# A minibinder against an Enterobacterales N-acetyltransferase domain-containing protein

Target sequence: MNITVTDDLRPEDTEEIRNHLKVYNRQFVGDILNKNIGVFILDAQGNKVAGLTGNTVGHWLSIDLLWVSESLRGEGVGSKLIKAAEQQAISEGCKYARVDTFSFQARPFYEKQGYQLQMILHNAPIEHERYFFTKSLTD

Starting binder, 74 residues: RSLEEMVLLALEPFGVKEVKEIPSDDEYLRKYVSGETPDGLDILVEAYIPDDGEKVELIIYVYESENSKSLRSF

The site on this N-acetyltransferase domain-containing protein has two main parts, a strand running from Lys35 to Leu42 and a helical face from Lys80 to Glu92. The binder lays its fourth strand alongside the target strand, with Val56, Leu58, Ile60 and Val62 making backbone hydrogen bonds to the target's Asn36, Gly38, Phe40 and Leu42. The binder's first helix rests on the helical face, and its second helix reaches target Ile41.

Nothing here has been measured: structures and binding effects alike are computed predictions. Each mutant is made from the current lead, the best design so far, and compared with it. All swaps are in the binder.

## Aromatic residues along the target strand

Following Tyr61Leu, the binder is predicted to bind the target much more weakly than the starting design. Tyr61, on the pairing strand, lies against the target's Phe40 and Leu42, and with leucine there the complex cannot be modelled reliably. Leucine is still hydrophobic, so the likely loss is the reach and flat face of the ring.

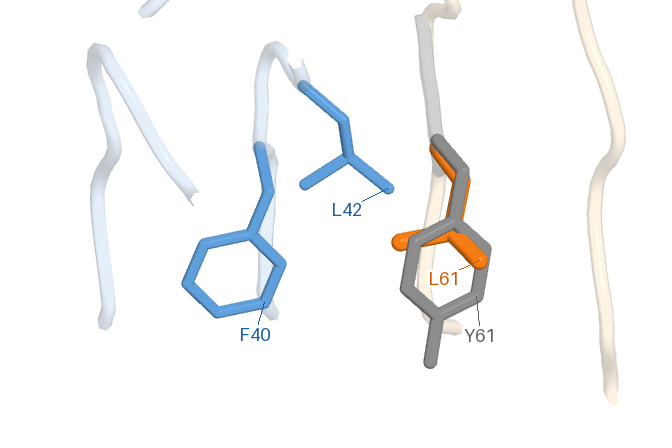
Tyr61Leu, with the old side chain in gray, the new one in orange and the target's Phe40 and Leu42 in blue. These views use one predicted model apiece and draw its polar contacts as dashes; the text counts only contacts that most of the models share.

Phe74Asn appears, in the prediction, to impair binding severely. Phe74 is the binder's last residue and only grazes the target's Ile41 and Glu75, yet the asparagine mutant has no dependable placement on the target. Such light contacts don't explain so large a loss, though the ring may help hold the binder's own fold together.

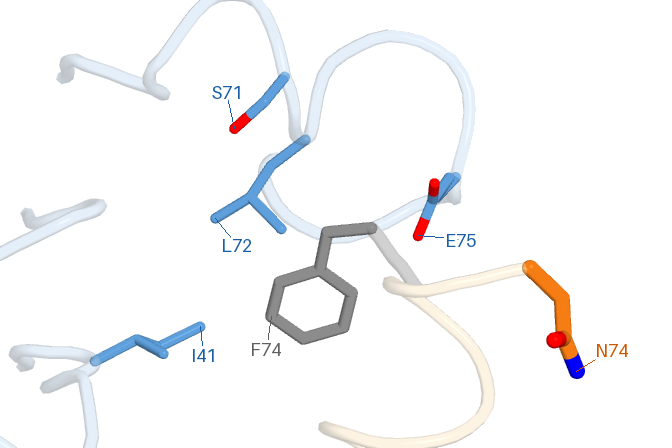
Phe74Asn, laid onto the earlier design's pose, with target Ile41, Ser71, Leu72 and Glu75.

## The first helix and the target's helical face

Carrying Glu12Asp, the binder is expected to bind worse than the current lead, still the starting design. Glu12 on the first helix just brushes target Gln87, and with aspartate the binding mode becomes uncertain. The charge is unchanged, so the cost may come from aspartate's shorter reach or its lower helix propensity.

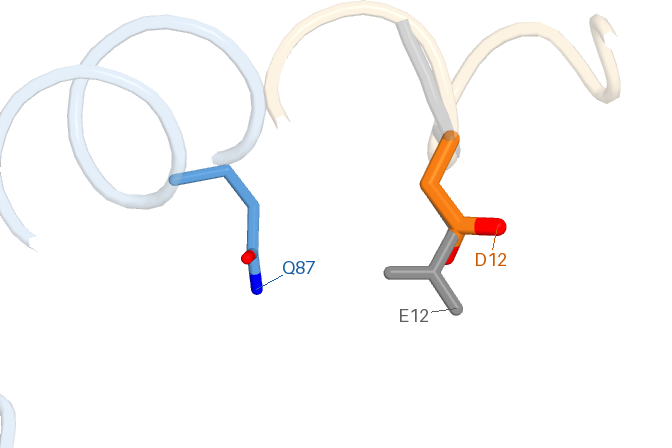
Glu12Asp beside target Gln87.

Following Ala10Ser, predicted binding is much stronger. Ala10 sits against target Gln88, and serine keeps that contact while adding a hydrogen bond to the same residue. A hydroxyl seems small enough to fit between the helices and give the glutamine's amide a polar partner. This mutant becomes the current lead.

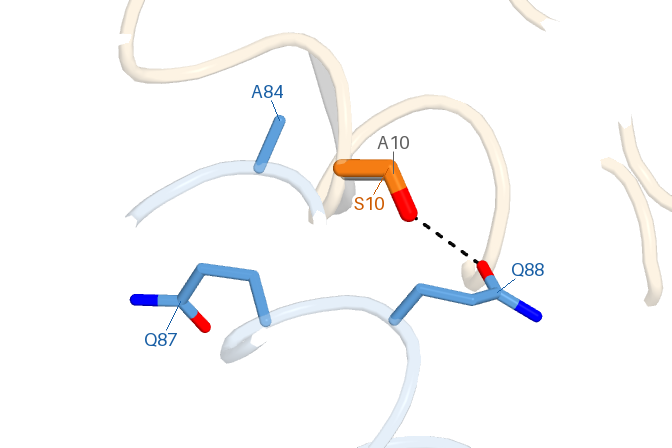
Ala10Ser with target Ala84, Gln87 and Gln88.

Met6Ile appears to weaken computed binding sharply. In the current lead, Met6 extends from the first helix across target Ser91 and Glu92, whereas the isoleucine mutant yields no trustworthy complex. Both residues are hydrophobic, which suggests a problem of shape: isoleucine may be too bulky near the backbone where flexible methionine fits.

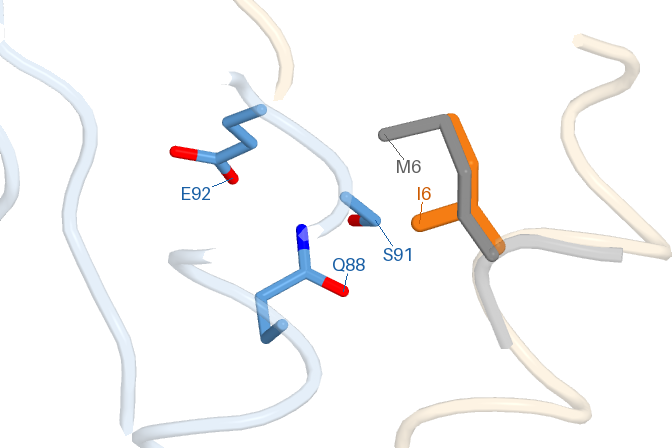
Met6Ile with target Gln88, Ser91 and Glu92.

## The paired strands

Carrying Ile59Thr and Tyr61Phe together, the binder is predicted to bind far worse than the current lead. Ile59 covers target Gly38 and Phe40, and Tyr61 continues that cover over Phe40 and Leu42. The double mutant cannot be placed with confidence. Threonine reduces the hydrophobic surface and phenylalanine lacks the tyrosine hydroxyl, but either change, or both, could be responsible.

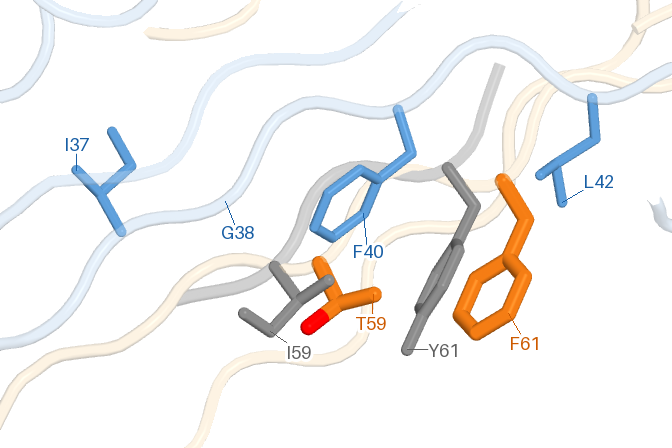
Ile59Thr and Tyr61Phe, laid onto the earlier design's pose, with target Ile37, Gly38, Phe40 and Leu42.

Following Tyr63Ala, modelled binding is much weaker. Tyr63, at the end of the strand, leans on target Leu42, and cutting it back to a methyl leaves no reliable binding mode. The binder's Tyr61 and Tyr63 probably shield that leucine together, a job for which alanine is too short.

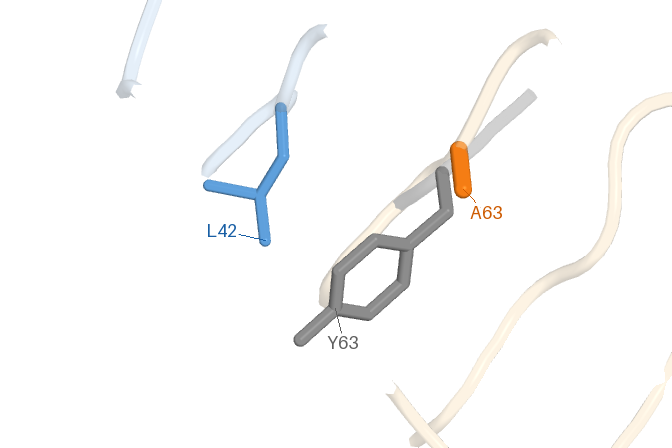
Tyr63Ala beside target Leu42.

Val62Glu appears to impair predicted binding greatly. Val62 makes backbone hydrogen bonds with target Phe40 and Leu42 and rests its side chain on Ile41. Glutamate retains only a glancing contact with Leu42, and the whole binder shifts. Its Leu58 gains a backbone bond to target Phe40, while its Pro13, Phe14 and Val56 lose their respective contacts with target Ala84, Val39 and Lys35. The cost of burying a charge against isoleucine plausibly upsets the strand pairing.

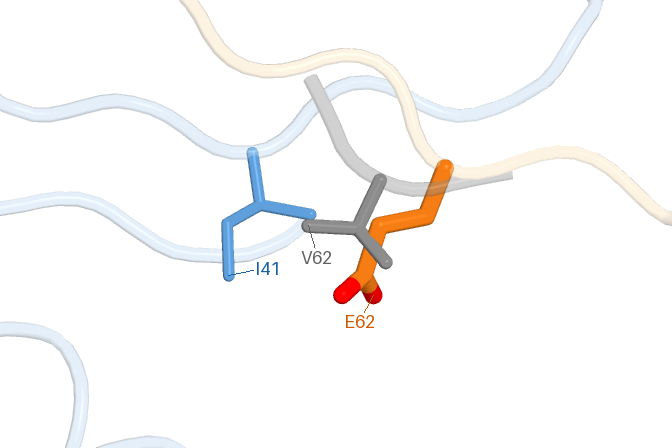
Val62Glu beside target Ile41, with the old binder laid onto the new pose.

Carrying Val56Asp, the binder is computed to bind far worse than the current lead. At the other end of the strand, aspartate keeps both valine's contact with target Lys35 and its backbone bond to Asn36, but the binder's neighbouring Glu57 loses its hydrogen bond to Asn36. That seems a small change for so large an effect. Aspartate is a poor strand former and adds a charge beside Glu57, and both may contribute.

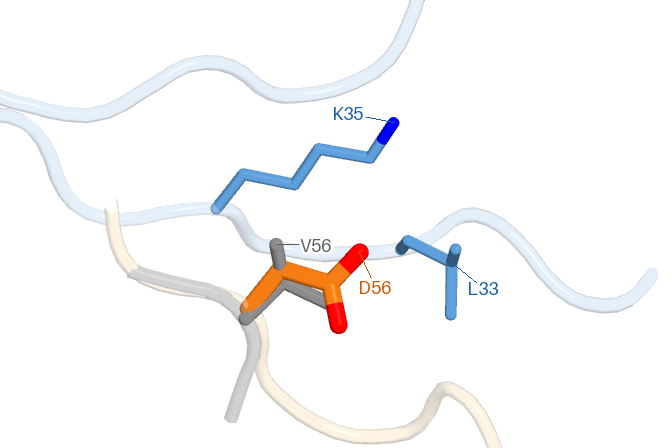
Val56Asp with target Leu33 and Lys35.

## The flanking loops and the first helix

Following Lys55Leu, the binder is predicted to bind more strongly. Lys55, in the loop entering the strand, has only a marginal contact with target Asn34. Leucine instead brushes target Lys35, Gln88 and Glu92, while the binder's Val56 loses its packing against Lys35. These light contacts don't clearly explain the gain, though removing a positive charge near a target lysine may help. The mutant, now holding Ser10 and Leu55, becomes the current lead.

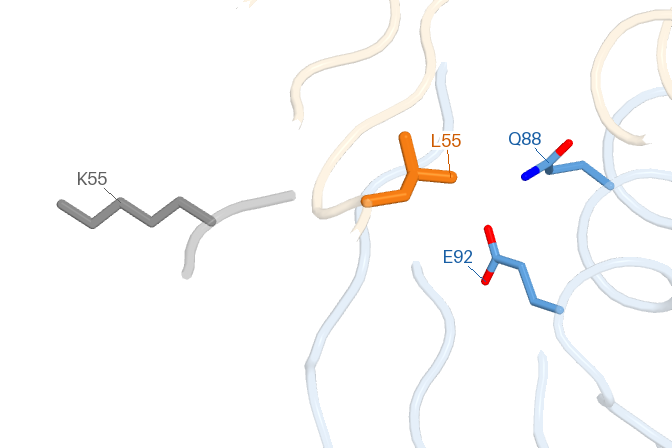
Lys55Leu with target Gln88 and Glu92, the old binder laid onto the new pose.

Leu9Lys appears to have essentially no effect on modelled binding. Either side chain only skims target Gln87 and Ser91 from the first helix, although the binder's Phe14 loses its contact with target Ala84 in the mutant. Position 9 is probably exposed enough for lysine to keep its charge in water. The current lead keeps leucine.

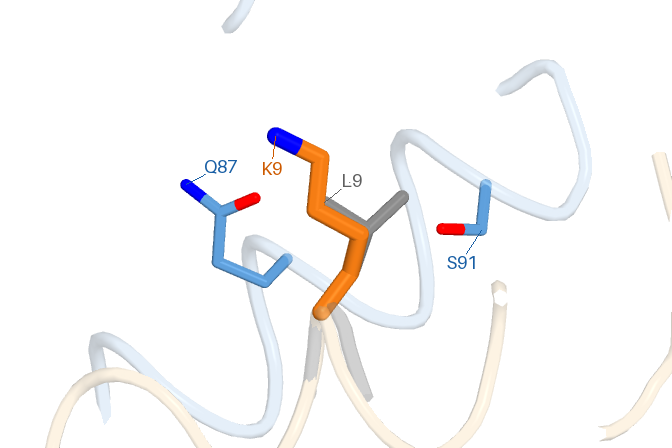
Leu9Lys with target Gln87 and Ser91.

Carrying Ser10Ala and Glu64Leu, the binder is expected to bind better than the current lead. Glu64, in the loop leaving the strand, hydrogen-bonds to the backbone of target Ala44 but also lies against Asp43, a like charge. Leucine gives up both contacts, keeps the backbone bond to target Leu42 and settles onto Ile41. Meanwhile Ser10, which in the current lead touches target Gln88 without its earlier hydrogen bond, returns to an alanine that lightly meets target Ala84, Gln87 and Gln88.

Trading charge repulsion for hydrophobic packing is a plausible source of the gain, but neither swap is tested alone in this background. Both are carried forward.

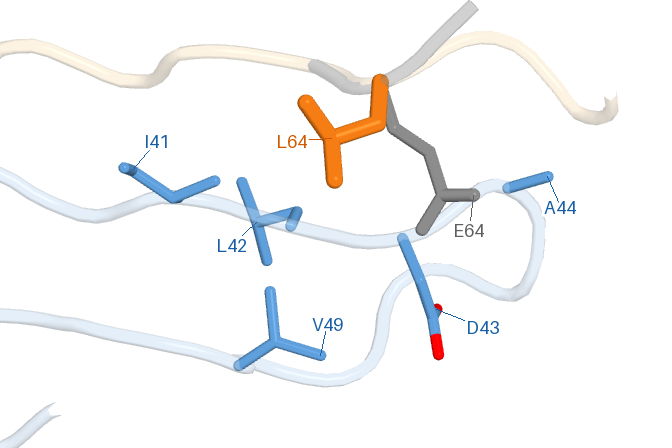
Glu64Leu with target Ile41, Leu42, Asp43, Ala44 and Val49.

## Around the target's Ile41 and Gln88

Following Leu71Ile, predicted binding is about as strong as before. Leu71 on the second helix rests on target Ile41, whereas isoleucine makes no consistent contact with the target. The binder's Leu64 picks up packing against target Leu42, which may offset the loss. The swap is not kept.

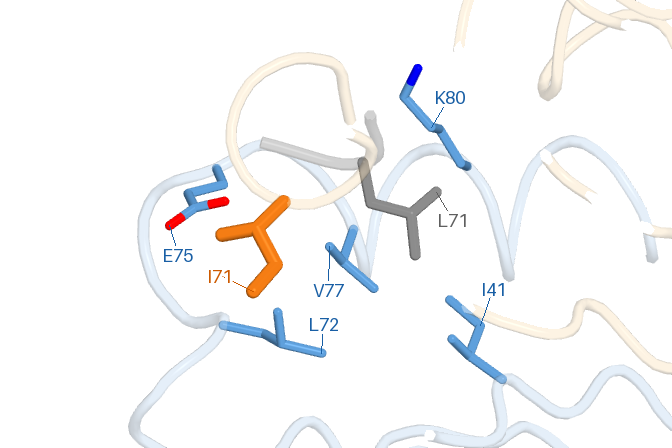
Leu71Ile with target Ile41, Leu72, Glu75, Val77 and Lys80.

Leu58His appears to leave computed binding much as it is. Histidine preserves the strand's backbone bonds to target Asn36 and Gly38 and the packing against Gln88, and adds a hydrogen bond to that glutamine. The binder's Ala10, Glu54 and Leu55 gain packing against target Gln88, Leu33 and Glu92 respectively, while its Val56 loses Leu33. The new hydrogen bond may only repay the cost of taking a polar ring out of water. Leu58 stays.

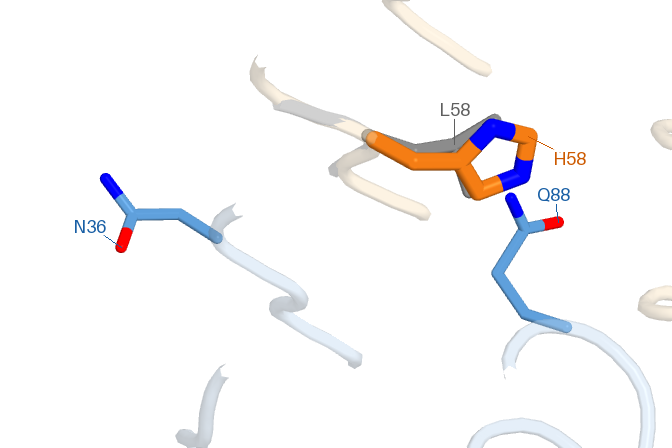
Leu58His with target Asn36 and Gln88.

Carrying Leu71Phe, the binder is predicted to bind like the current lead. Leucine's contact with target Ile41 is lost again, and the larger ring finds no stable partner on the target. Together with the isoleucine result, this suggests the contact matters little, at least while the binder's Leu64 also covers Ile41. The current lead is unchanged.

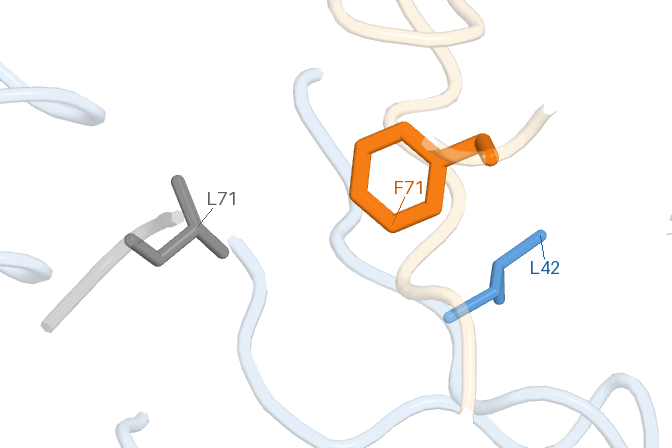
Leu71Phe with target Leu42, the old binder laid onto the new pose.

Following Met6Thr, the binder is modelled to bind about as strongly as before. Methionine's packing against target Ser91 gives way to faint contacts with Gln88 and Ser91. Elsewhere, the binder's Glu54 gains a contact with target Leu33 and a salt bridge to Lys35, and its Leu64 packs against target Leu42, while its Phe14 and Val56 lose target Ala84 and Leu33 respectively. These changes may cancel out. Threonine branches near the backbone just as isoleucine does, so branching alone cannot explain Met6Ile; threonine's smaller size, its polarity or the different background could matter. Met6 is retained.

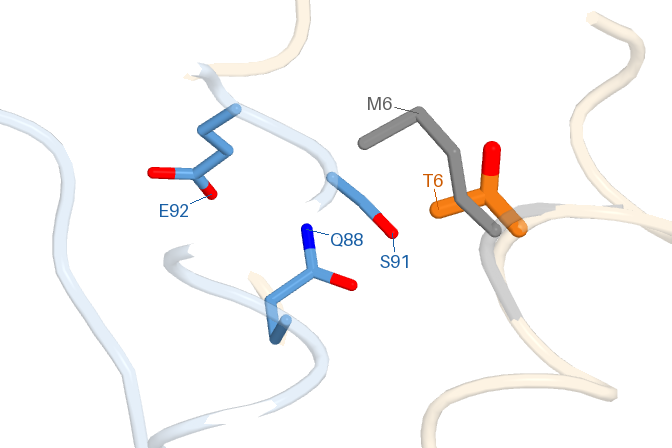
Met6Thr with target Gln88, Ser91 and Glu92.

## The whole interface

The best design overall is the mutant made by Ser10Ala and Glu64Leu. With position 10 back at alanine, it differs from the start only by Lys55Leu and Glu64Leu. It is predicted to bind far better than the starting design, and its interface is modelled with confidence.

Final sequence: RSLEEMVLLALEPFGVKEVKEIPSDDEYLRKYVSGETPDGLDILVEAYIPDDGELVELIIYVYLSENSKSLRSF

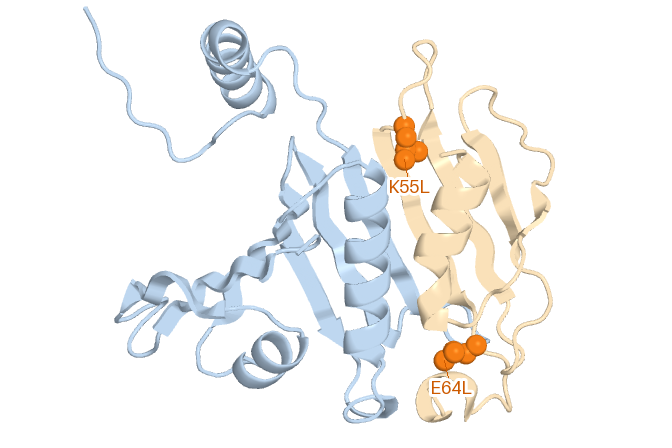
The final complex, with the target in pale blue, the binder in pale orange and the side chains from Lys55Leu and Glu64Leu as orange spheres.

The predictions favor a binder built around an intact pairing strand, with backbone hydrogen bonds from positions 56, 58, 60, 62 and 64 to the target between Asn36 and Leu42. Its side chains should cover the target's hydrophobic Phe40, Ile41 and Leu42, as Ile59, Val62 and the large rings of Tyr61 and Tyr63 do here. Valine suits position 56, and the best design has leucine in place of a charged residue at both 55 and 64.

Against the target helix, the binder's Pro13 and Phe14 supply packing around target Lys80 and Ala84, though neither is varied. Position 10 is small in every lead, with serine favored in the background where it hydrogen-bonds to target Gln88. Binder positions 9, 58 and 71 tolerate the swaps tried, and position 6 accommodates methionine or threonine.

The predictions argue against acidic residues at binder positions 56 and 62, isoleucine at 6, aspartate at 12, the pairing of Ile59Thr with Tyr61Phe, and removing the aromatic rings at 61, 63 or 74.